# Mutating a nanobody against a Roadblock/LAMTOR2 domain protein

The target is a Roadblock/LAMTOR2 domain-containing protein from Comamonadaceae.

Target sequence: MLSPEEQSQARSVLRAFRASSDAIELTAWVSFDGFVLASATQNHVNADRIGAMCASLLALSRRAAKEVEMGVLKQVILGGDQGIMLLVEAGPGRALMLSAESGANLGRILLDARKAAKALEAIGTSGSA

Starting nanobody, numbered sequentially along the chain: EVQLVESGGGVVQPGGSLRLSCAASGFTLYKSSMSWVRQAPGKGPEWVSWIARGGDATFYADSVKGRFTISRDNSKNTLYLQMNSLRPEDTALYYCARDLDDDYKVRFEYSSQGTLVTVSS

Here is the predicted structure of the unmutated complex.
């Protein structure tokens, strides 16, 4: 789907976003179809598993949002006792996924995540018409 | 050949300002994502800031947010770091770097020298 140049650009965004906060451990740009388009992490992760998990969460969350008339799904937030996970819209049919340690400043992370998502979306609209 | 030359370092008092420059030369295309990295005496390298290849997105390390501004002059393919409200802990050798992407971990393509910033009273 992404060209090698687009993948390189996306990884650069994801690495810089991850580096902008000590709490962020993994960042990835994922499709609603379950593909990891690009990722940045301090540890190895299984891309197929992460992609499939994100796709399932997005699909269920979009269905839930429709059922209770919340409008268009903008983000998914999962809070656990050891950390958080966010999925944020990052272009048509795509989302930015991130994980962060417990105690992270969620408000600041959301602001930066929206900036990263906008930068990723710009890559996916190469040339835009 | 790609060359990166930093300048603008010096000695400044706490609270002062400096503007670092990084002149890039090499291939015909200068649309690379760029970073500033610093290394304080006795410390490992610390990433400071990043700017997208189009200049439309920036990120900063927590330690410098609100005080430093990365920018790019498209006519000269020159990278800048405006440093305000400088603190003694900002004392370091500053490098500009091209963000390399390959199958390995993040690597920076860096200049040979850097520019020294010393913040002391």

All structures and outcomes here are computed predictions, and none has been confirmed by experiment.

## Methionine in place of Phe59

With methionine in place of the binder's Phe59, the mutant comes out far behind the starting design in the prediction. The phenylalanine ring lies against target residues Ala16, Phe17, Ser20, Lys115 and Ala116, bridging two helices. With methionine the binder has no reliable placement, which suggests that a flexible hydrophobic chain cannot stand in for the flat ring.

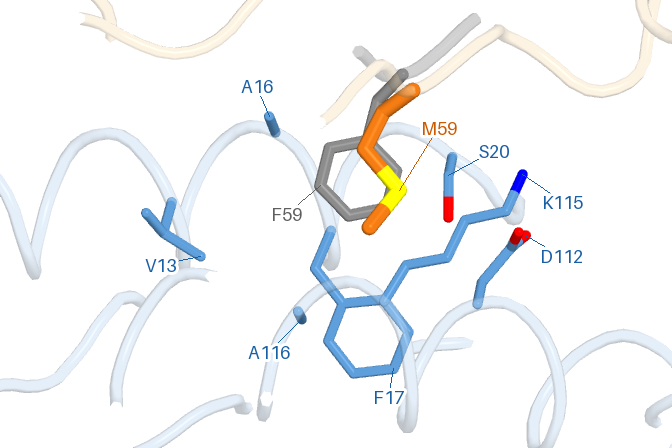
Methionine (orange) in place of the binder's Phe59 (gray), with target residues in blue, including Ala16, Phe17 and Lys115. Each close-up shows one of several predicted models, with close polar atoms joined by dashes; a bond that most other predictions lack is treated as absent in the text.

## Phenylalanine in place of Ala57, tryptophan in place of Asp101

Phenylalanine at 57 and tryptophan at 101 together come out about level with the starting design. Where Ala57 only grazes the target's Ala119, phenylalanine reaches Lys118, Ala119 and Ala122, and binder Thr58 gains a backbone hydrogen bond to target Lys115. Tryptophan keeps Asp101's contact with target Ser8 but gives up its salt bridges to Arg11 and Arg15. A gain may be cancelling a loss, and neither mutation is kept.

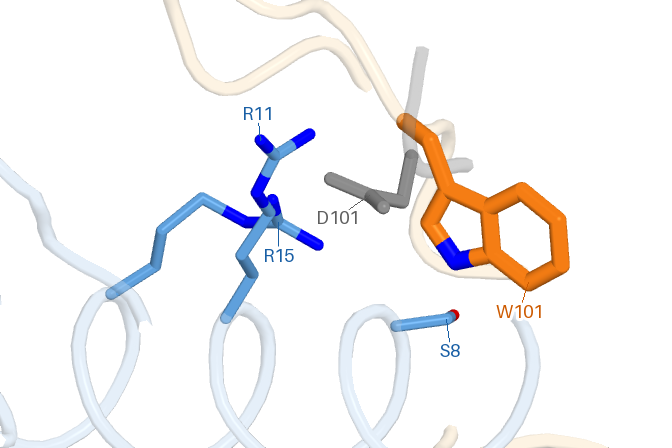
Tryptophan in place of Asp101, beside target Ser8, Arg11 and Arg15.

## Phenylalanine in place of Leu29, asparagine in place of Val106

The prediction hardly moves with phenylalanine at 29 and asparagine at 106, so the starting design stays. Position 29 has no lasting contact with the target in either form. Asparagine loses Val106's packing against target Arg15, while binder Phe59 picks up target Asp112. The valine's contact seems dispensable in this combination.

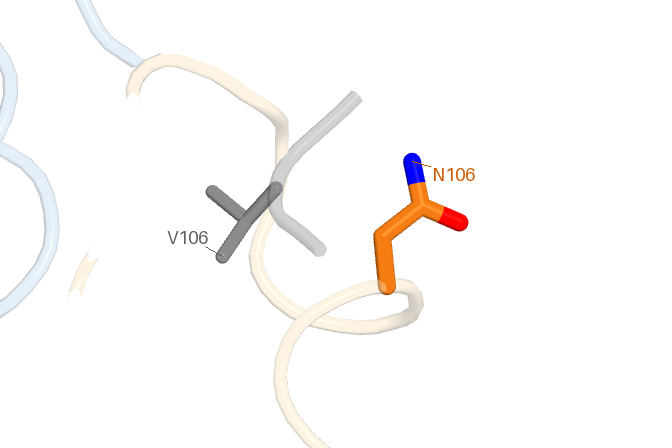
Asparagine in place of Val106, with the old binder laid onto the new pose.

## Isoleucine in place of Ala57

Isoleucine at 57 comes out ahead in the prediction, and this mutant becomes the best design so far. Alanine scarcely reaches the target's Ala119, whereas isoleucine rests against Lys115, Lys118 and Ala119. Lysine has a long hydrocarbon stem beneath its charge, so this patch plausibly suits a larger hydrophobic side chain.

Nearby, binder Thr58 gains a backbone hydrogen bond to target Lys115, and binder Phe59 adds contact with target Asp112. The improvement comes even though binder Arg53 loses its salt bridge to target Glu5 and its packing against Gln9, and binder Lys65 loses its salt bridge to target Asp112.

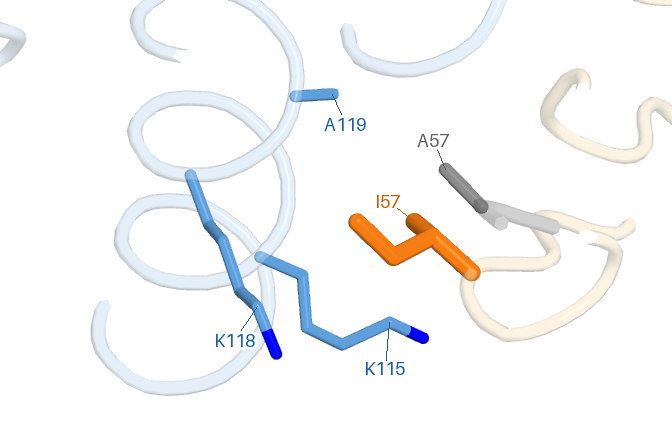
Isoleucine in place of Ala57, beside target Lys115, Lys118 and Ala119.

## Valine in place of Trp50, histidine in place of Arg53

Pairing valine at 50 with histidine at 53 puts the mutant far behind the best design so far. Trp50 hydrogen-bonds to the target's Ser12 and covers Val13 and Ala16, but valine retains only Ala16. Histidine engages target Ser8, Gln9 and Ser12, whereas Arg53 makes only glancing contacts. The pose shifts, and although other contacts form, binder Trp47 loses target Ala16 and binder Ile57 loses target Lys118. Removing the large indole ring is a likely cause, but the two mutations are not separated.

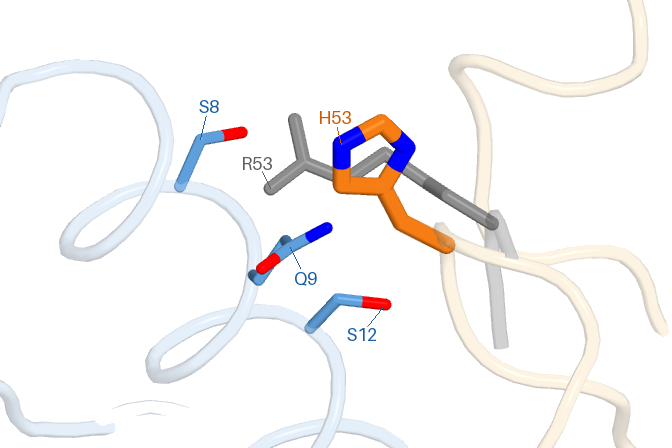
Histidine in place of Arg53 near target Ser8, Gln9 and Ser12, with the old binder laid onto the new pose.

## Lysine in place of Phe59

Lysine at 59 falls far behind in the prediction. Phe59 now touches target Ala16, Phe17, Ser20, Asp112, Lys115 and Ala116, and with lysine the binder cannot be placed with confidence. Although the target's Asp112 offers an opposite charge, a flexible, charged chain probably fits poorly where the ring sits.

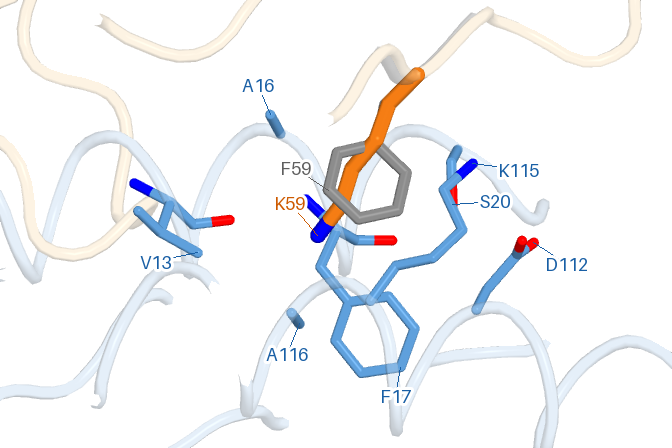
Lysine in place of Phe59, laid onto the earlier design's pose, near target Phe17, Asp112 and Lys115.

## Asparagine in place of Asp99

The mutant with asparagine at 99 comes out behind the best design so far. Asp99 sits against the target's Ser12 and hydrogen-bonds to it, while asparagine only brushes it. A new salt bridge from binder Asp101 to target Arg15 does not make up the difference. Since aspartate and asparagine are similar in shape, the charged carboxylate may be the better partner for the serine hydroxyl.

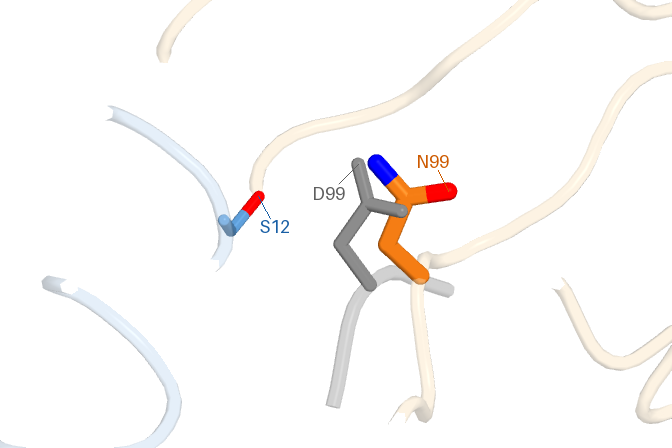
Asparagine in place of Asp99, beside target Ser12.

## Valine in place of Trp50, tryptophan in place of Phe59

Valine at 50 combined with tryptophan at 59 comes out far behind. No dependable pose remains to replace Trp50's contacts with target Ser12, Val13 and Ala16, or Phe59's bridge between the target helices. Tryptophan may be too bulky at 59, but valine at 50 also appears in an earlier mutant that fares badly, so the loss cannot be assigned to either.

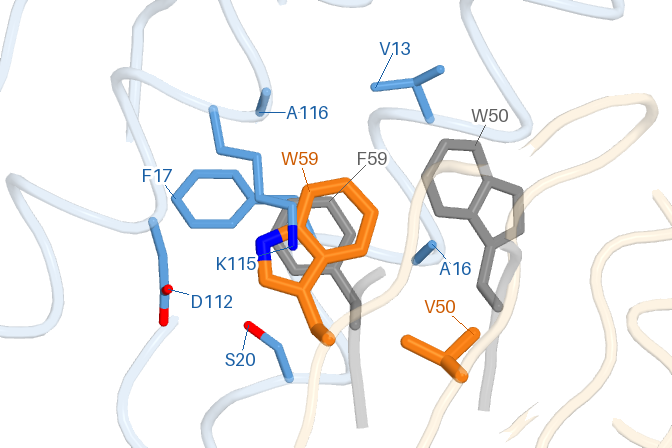
Tryptophan in place of Phe59 and valine in place of Trp50, near target Val13, Ala16, Phe17 and Lys115.

## Valine in place of Phe59

On its own, valine at 59 leaves the mutant far behind in the prediction. The ring's spread from target Ala16 and Phe17 across to Lys115 and Ala116 gives way to an uncertain placement. Valine is presumably too short to span this surface, and, as with methionine, being hydrophobic does not appear to be enough.

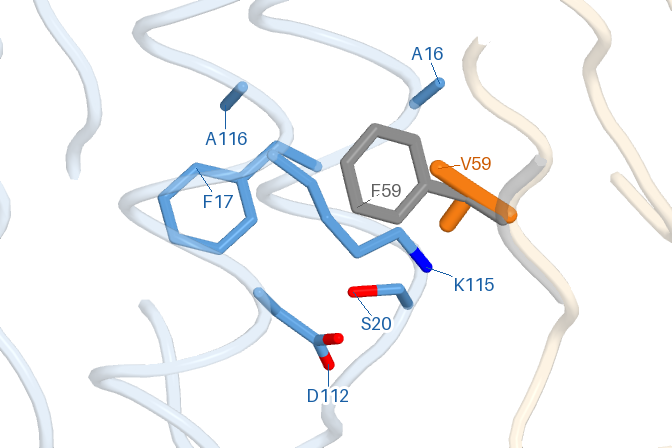
Valine in place of Phe59, laid onto the earlier design's pose, near target Ala16, Phe17 and Ala116.

## Proline in place of Arg53

Proline at 53 roughly ties with the best design so far and is not kept. Arg53 only skims target Gln9, Ala122, Ser128 and Ala129, and proline makes no persistent contact. Tolerance of so drastic a change suggests that the arginine contributes little here.

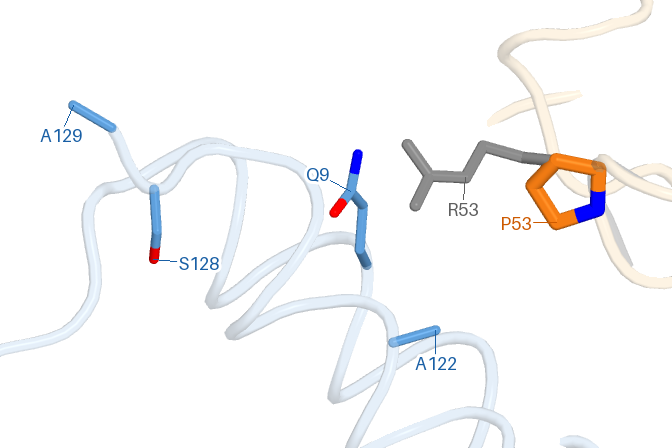
Proline in place of Arg53, with target Gln9, Ala122, Ser128 and Ala129.

## Isoleucine in place of Thr58

With isoleucine at 58, the design comes out behind in the prediction. Thr58's backbone hydrogen bond to target Lys115 dwindles to a faint contact, and binder Ser33 loses its hydrogen bond to target Ser12. Isoleucine has the same backbone atoms as threonine, so its bulkier side chain may act indirectly, by changing how the binder sits.

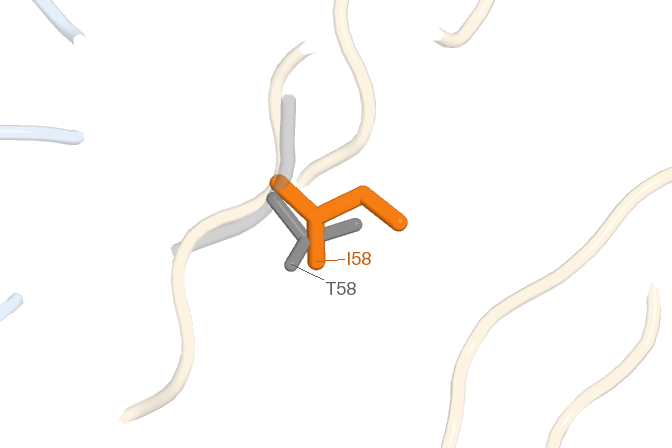
Isoleucine in place of the binder's Thr58.

## Alanine in place of Thr58, arginine in place of Leu100

Alanine at 58 with arginine at 100 makes little difference to the prediction, and neither is carried forward. Both positions lose backbone hydrogen bonds, Thr58's to target Lys115 and Leu100's to target Arg15. Meanwhile binder Lys65 settles against target Ser20 and binder Asp101 forms a salt bridge with target Arg15, which may compensate.

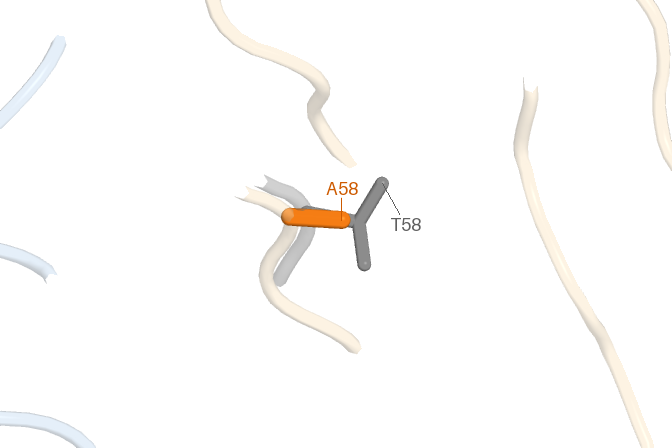
Alanine in place of the binder's Thr58.

## Valine in place of both Ile57 and Thr58

Valines at 57 and 58 finish about even with the best design so far, which stays unchanged. Val57 holds on to target Lys115 and Ala119 but not Lys118, and Val58 lacks the backbone hydrogen bond to target Lys115. Binder Arg53 gains packing and a hydrogen bond with target Gln9. A smaller branched side chain seems adequate at 57, at least in this pairing.

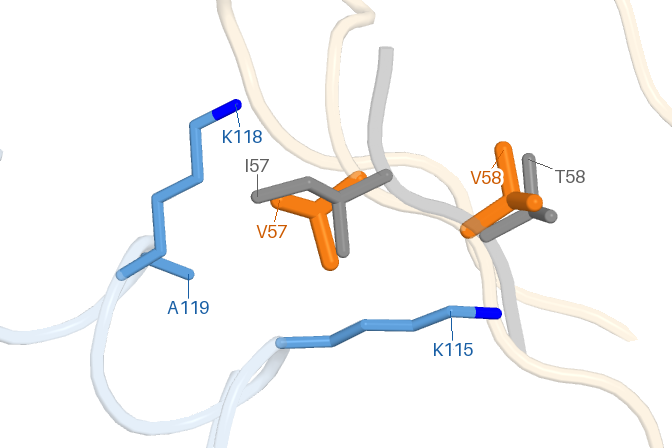
Valine in place of both Ile57 and Thr58, beside target Lys115, Lys118 and Ala119.

## Serine in place of Lys31, isoleucine in place of Leu100

Serine at 31 and isoleucine at 100 come out ahead in the prediction, and both join Ile57 in the best design so far. Position 31 has no stable target contact before or after, and Ile100 keeps leucine's backbone hydrogen bond to target Arg15. Binder Arg53 gains packing against target Gln9, while binder Ser33 loses its hydrogen bond to target Ser12. These contacts do not explain the gain, and neither mutation can be credited alone.

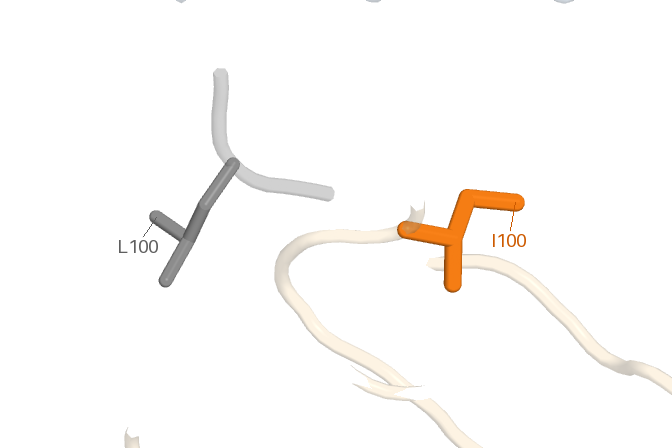
Isoleucine in place of Leu100, with the old binder laid onto the new pose.

## Alanine in place of Ile57, tryptophan in place of Thr58

Returning to alanine at 57 while adding tryptophan at 58 sends the mutant far behind. Isoleucine's packing against target Lys115, Lys118 and Ala119 shrinks to a light touch on Ala119. Tryptophan hardly meets target Lys115, and the backbone hydrogen bond there disappears. Binder Arg53 regains its salt bridge to target Glu5, to little avail. Lost packing at 57 probably contributes, given isoleucine's earlier gain, and bulk at 58 may add to the cost.

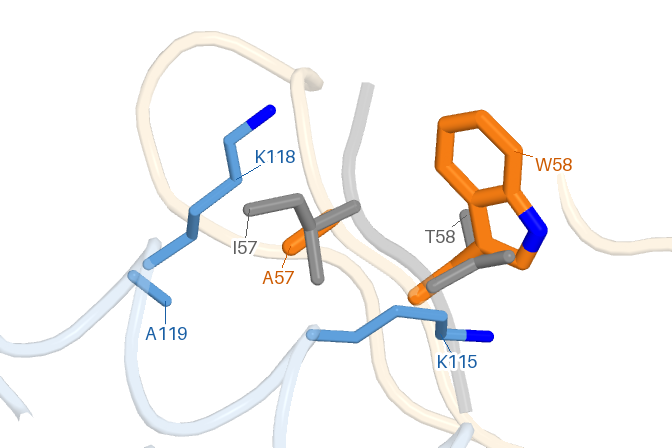
Alanine in place of Ile57 and tryptophan in place of Thr58, beside target Lys115, Lys118 and Ala119.

## Alanine in place of Thr58

Alanine alone at 58 comes out about level in the prediction, and threonine stays. The backbone hydrogen bond to target Lys115 is lost again, this time with no new contact to offset it. The bond therefore seems to matter little, and side-chain size is a more consistent explanation for the setbacks involving position 58.

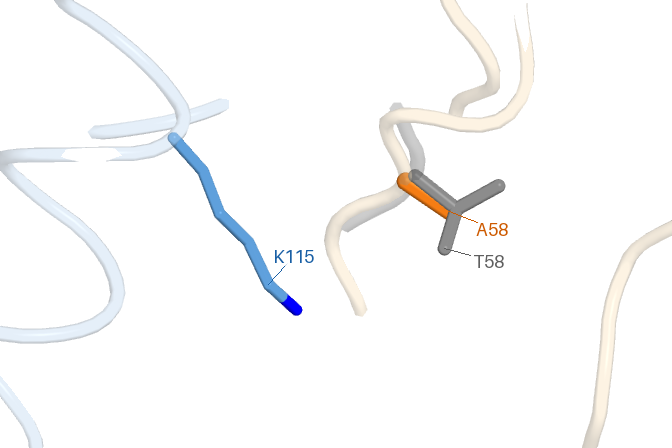
Alanine in place of Thr58, beside target Lys115.

## Tyrosine in place of Phe108

Tyrosine at 108 leaves the prediction essentially unchanged and is not adopted. Neither ring is in regular contact with the target, so the added hydroxyl apparently has no partner there.

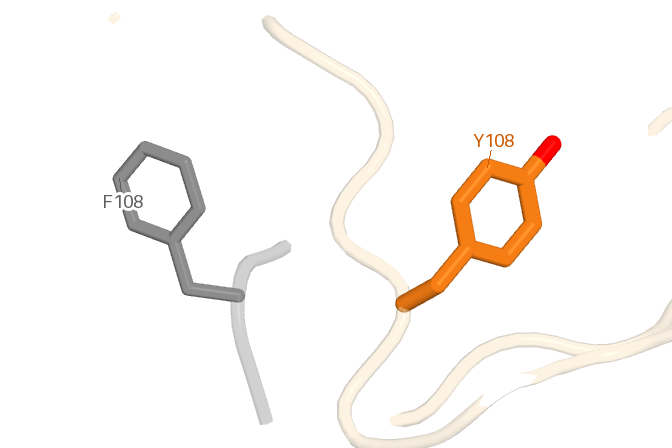
Tyrosine in place of Phe108, with the old binder laid onto the new pose.

## Glycine in place of Lys105

Glycine at 105 comes out behind the best design so far. Neither residue touches the target consistently, so contacts do not account for the result. One possibility is that glycine loosens the binder loop that also carries Asp99 and Ile100.

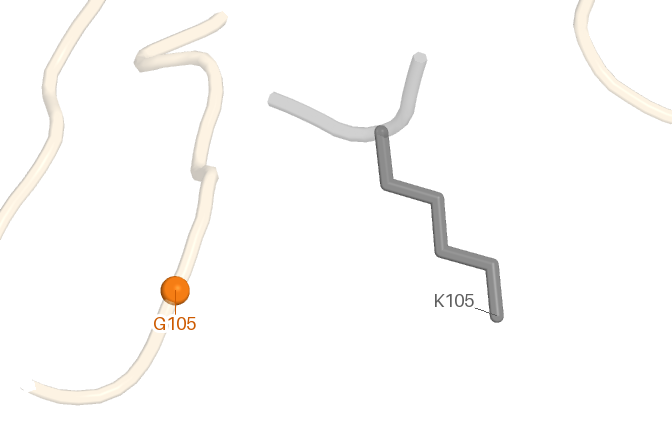
Glycine in place of Lys105, with the old binder laid onto the new pose.

## The final design

The best design overall has serine in place of Lys31, isoleucine in place of Ala57 and isoleucine in place of Leu100. It comes out far ahead of the starting design in the prediction, with moderate confidence in the modelled interface.

Final sequence: EVQLVESGGGVVQPGGSLRLSCAASGFTLYSSSMSWVRQAPGKGPEWVSWIARGGDITFYADSVKGRFTISRDNSKNTLYLQMNSLRPEDTALYYCARDIDDDYKVRFEYSSQGTLVTVSS

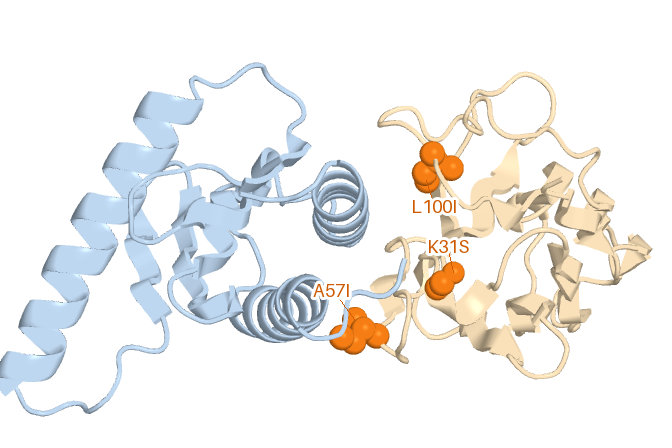
The final complex, with the target in pale blue, the binder in pale orange and the side chains that differ from the start as orange spheres.

## What this target wants from a binder

The predictions favor aromatic and aliphatic side chains laid across the target's helices. The clearest preference is for phenylalanine at binder position 59, between target Ala16 and Phe17 on one side and Lys115 and Ala116 on the other. Beside it, position 57 does well with a branched hydrophobic residue such as isoleucine against target Lys115, Lys118 and Ala119. Binder Trp50, over target Ser12, Val13 and Ala16, also looks important, although it is only changed alongside other residues. Binder Trp47, never mutated, extends the packing to target Ala19 and Ser20.

Around this core, the predictions prefer aspartate to asparagine at binder position 99, near target Ser12, even though it is not among the final design's main contacts. They also favor the binder's Ser31 and Ile100 as a pair, with the latter keeping a backbone hydrogen bond to target Arg15. The contacts of binder Arg53 and the hydrogen bond at Thr58 appear expendable.

The changes to avoid in the binder are methionine, lysine or valine at 59, a return to alanine at 57, bulky residues at 58, glycine at 105 and, probably, a small side chain in place of Trp50.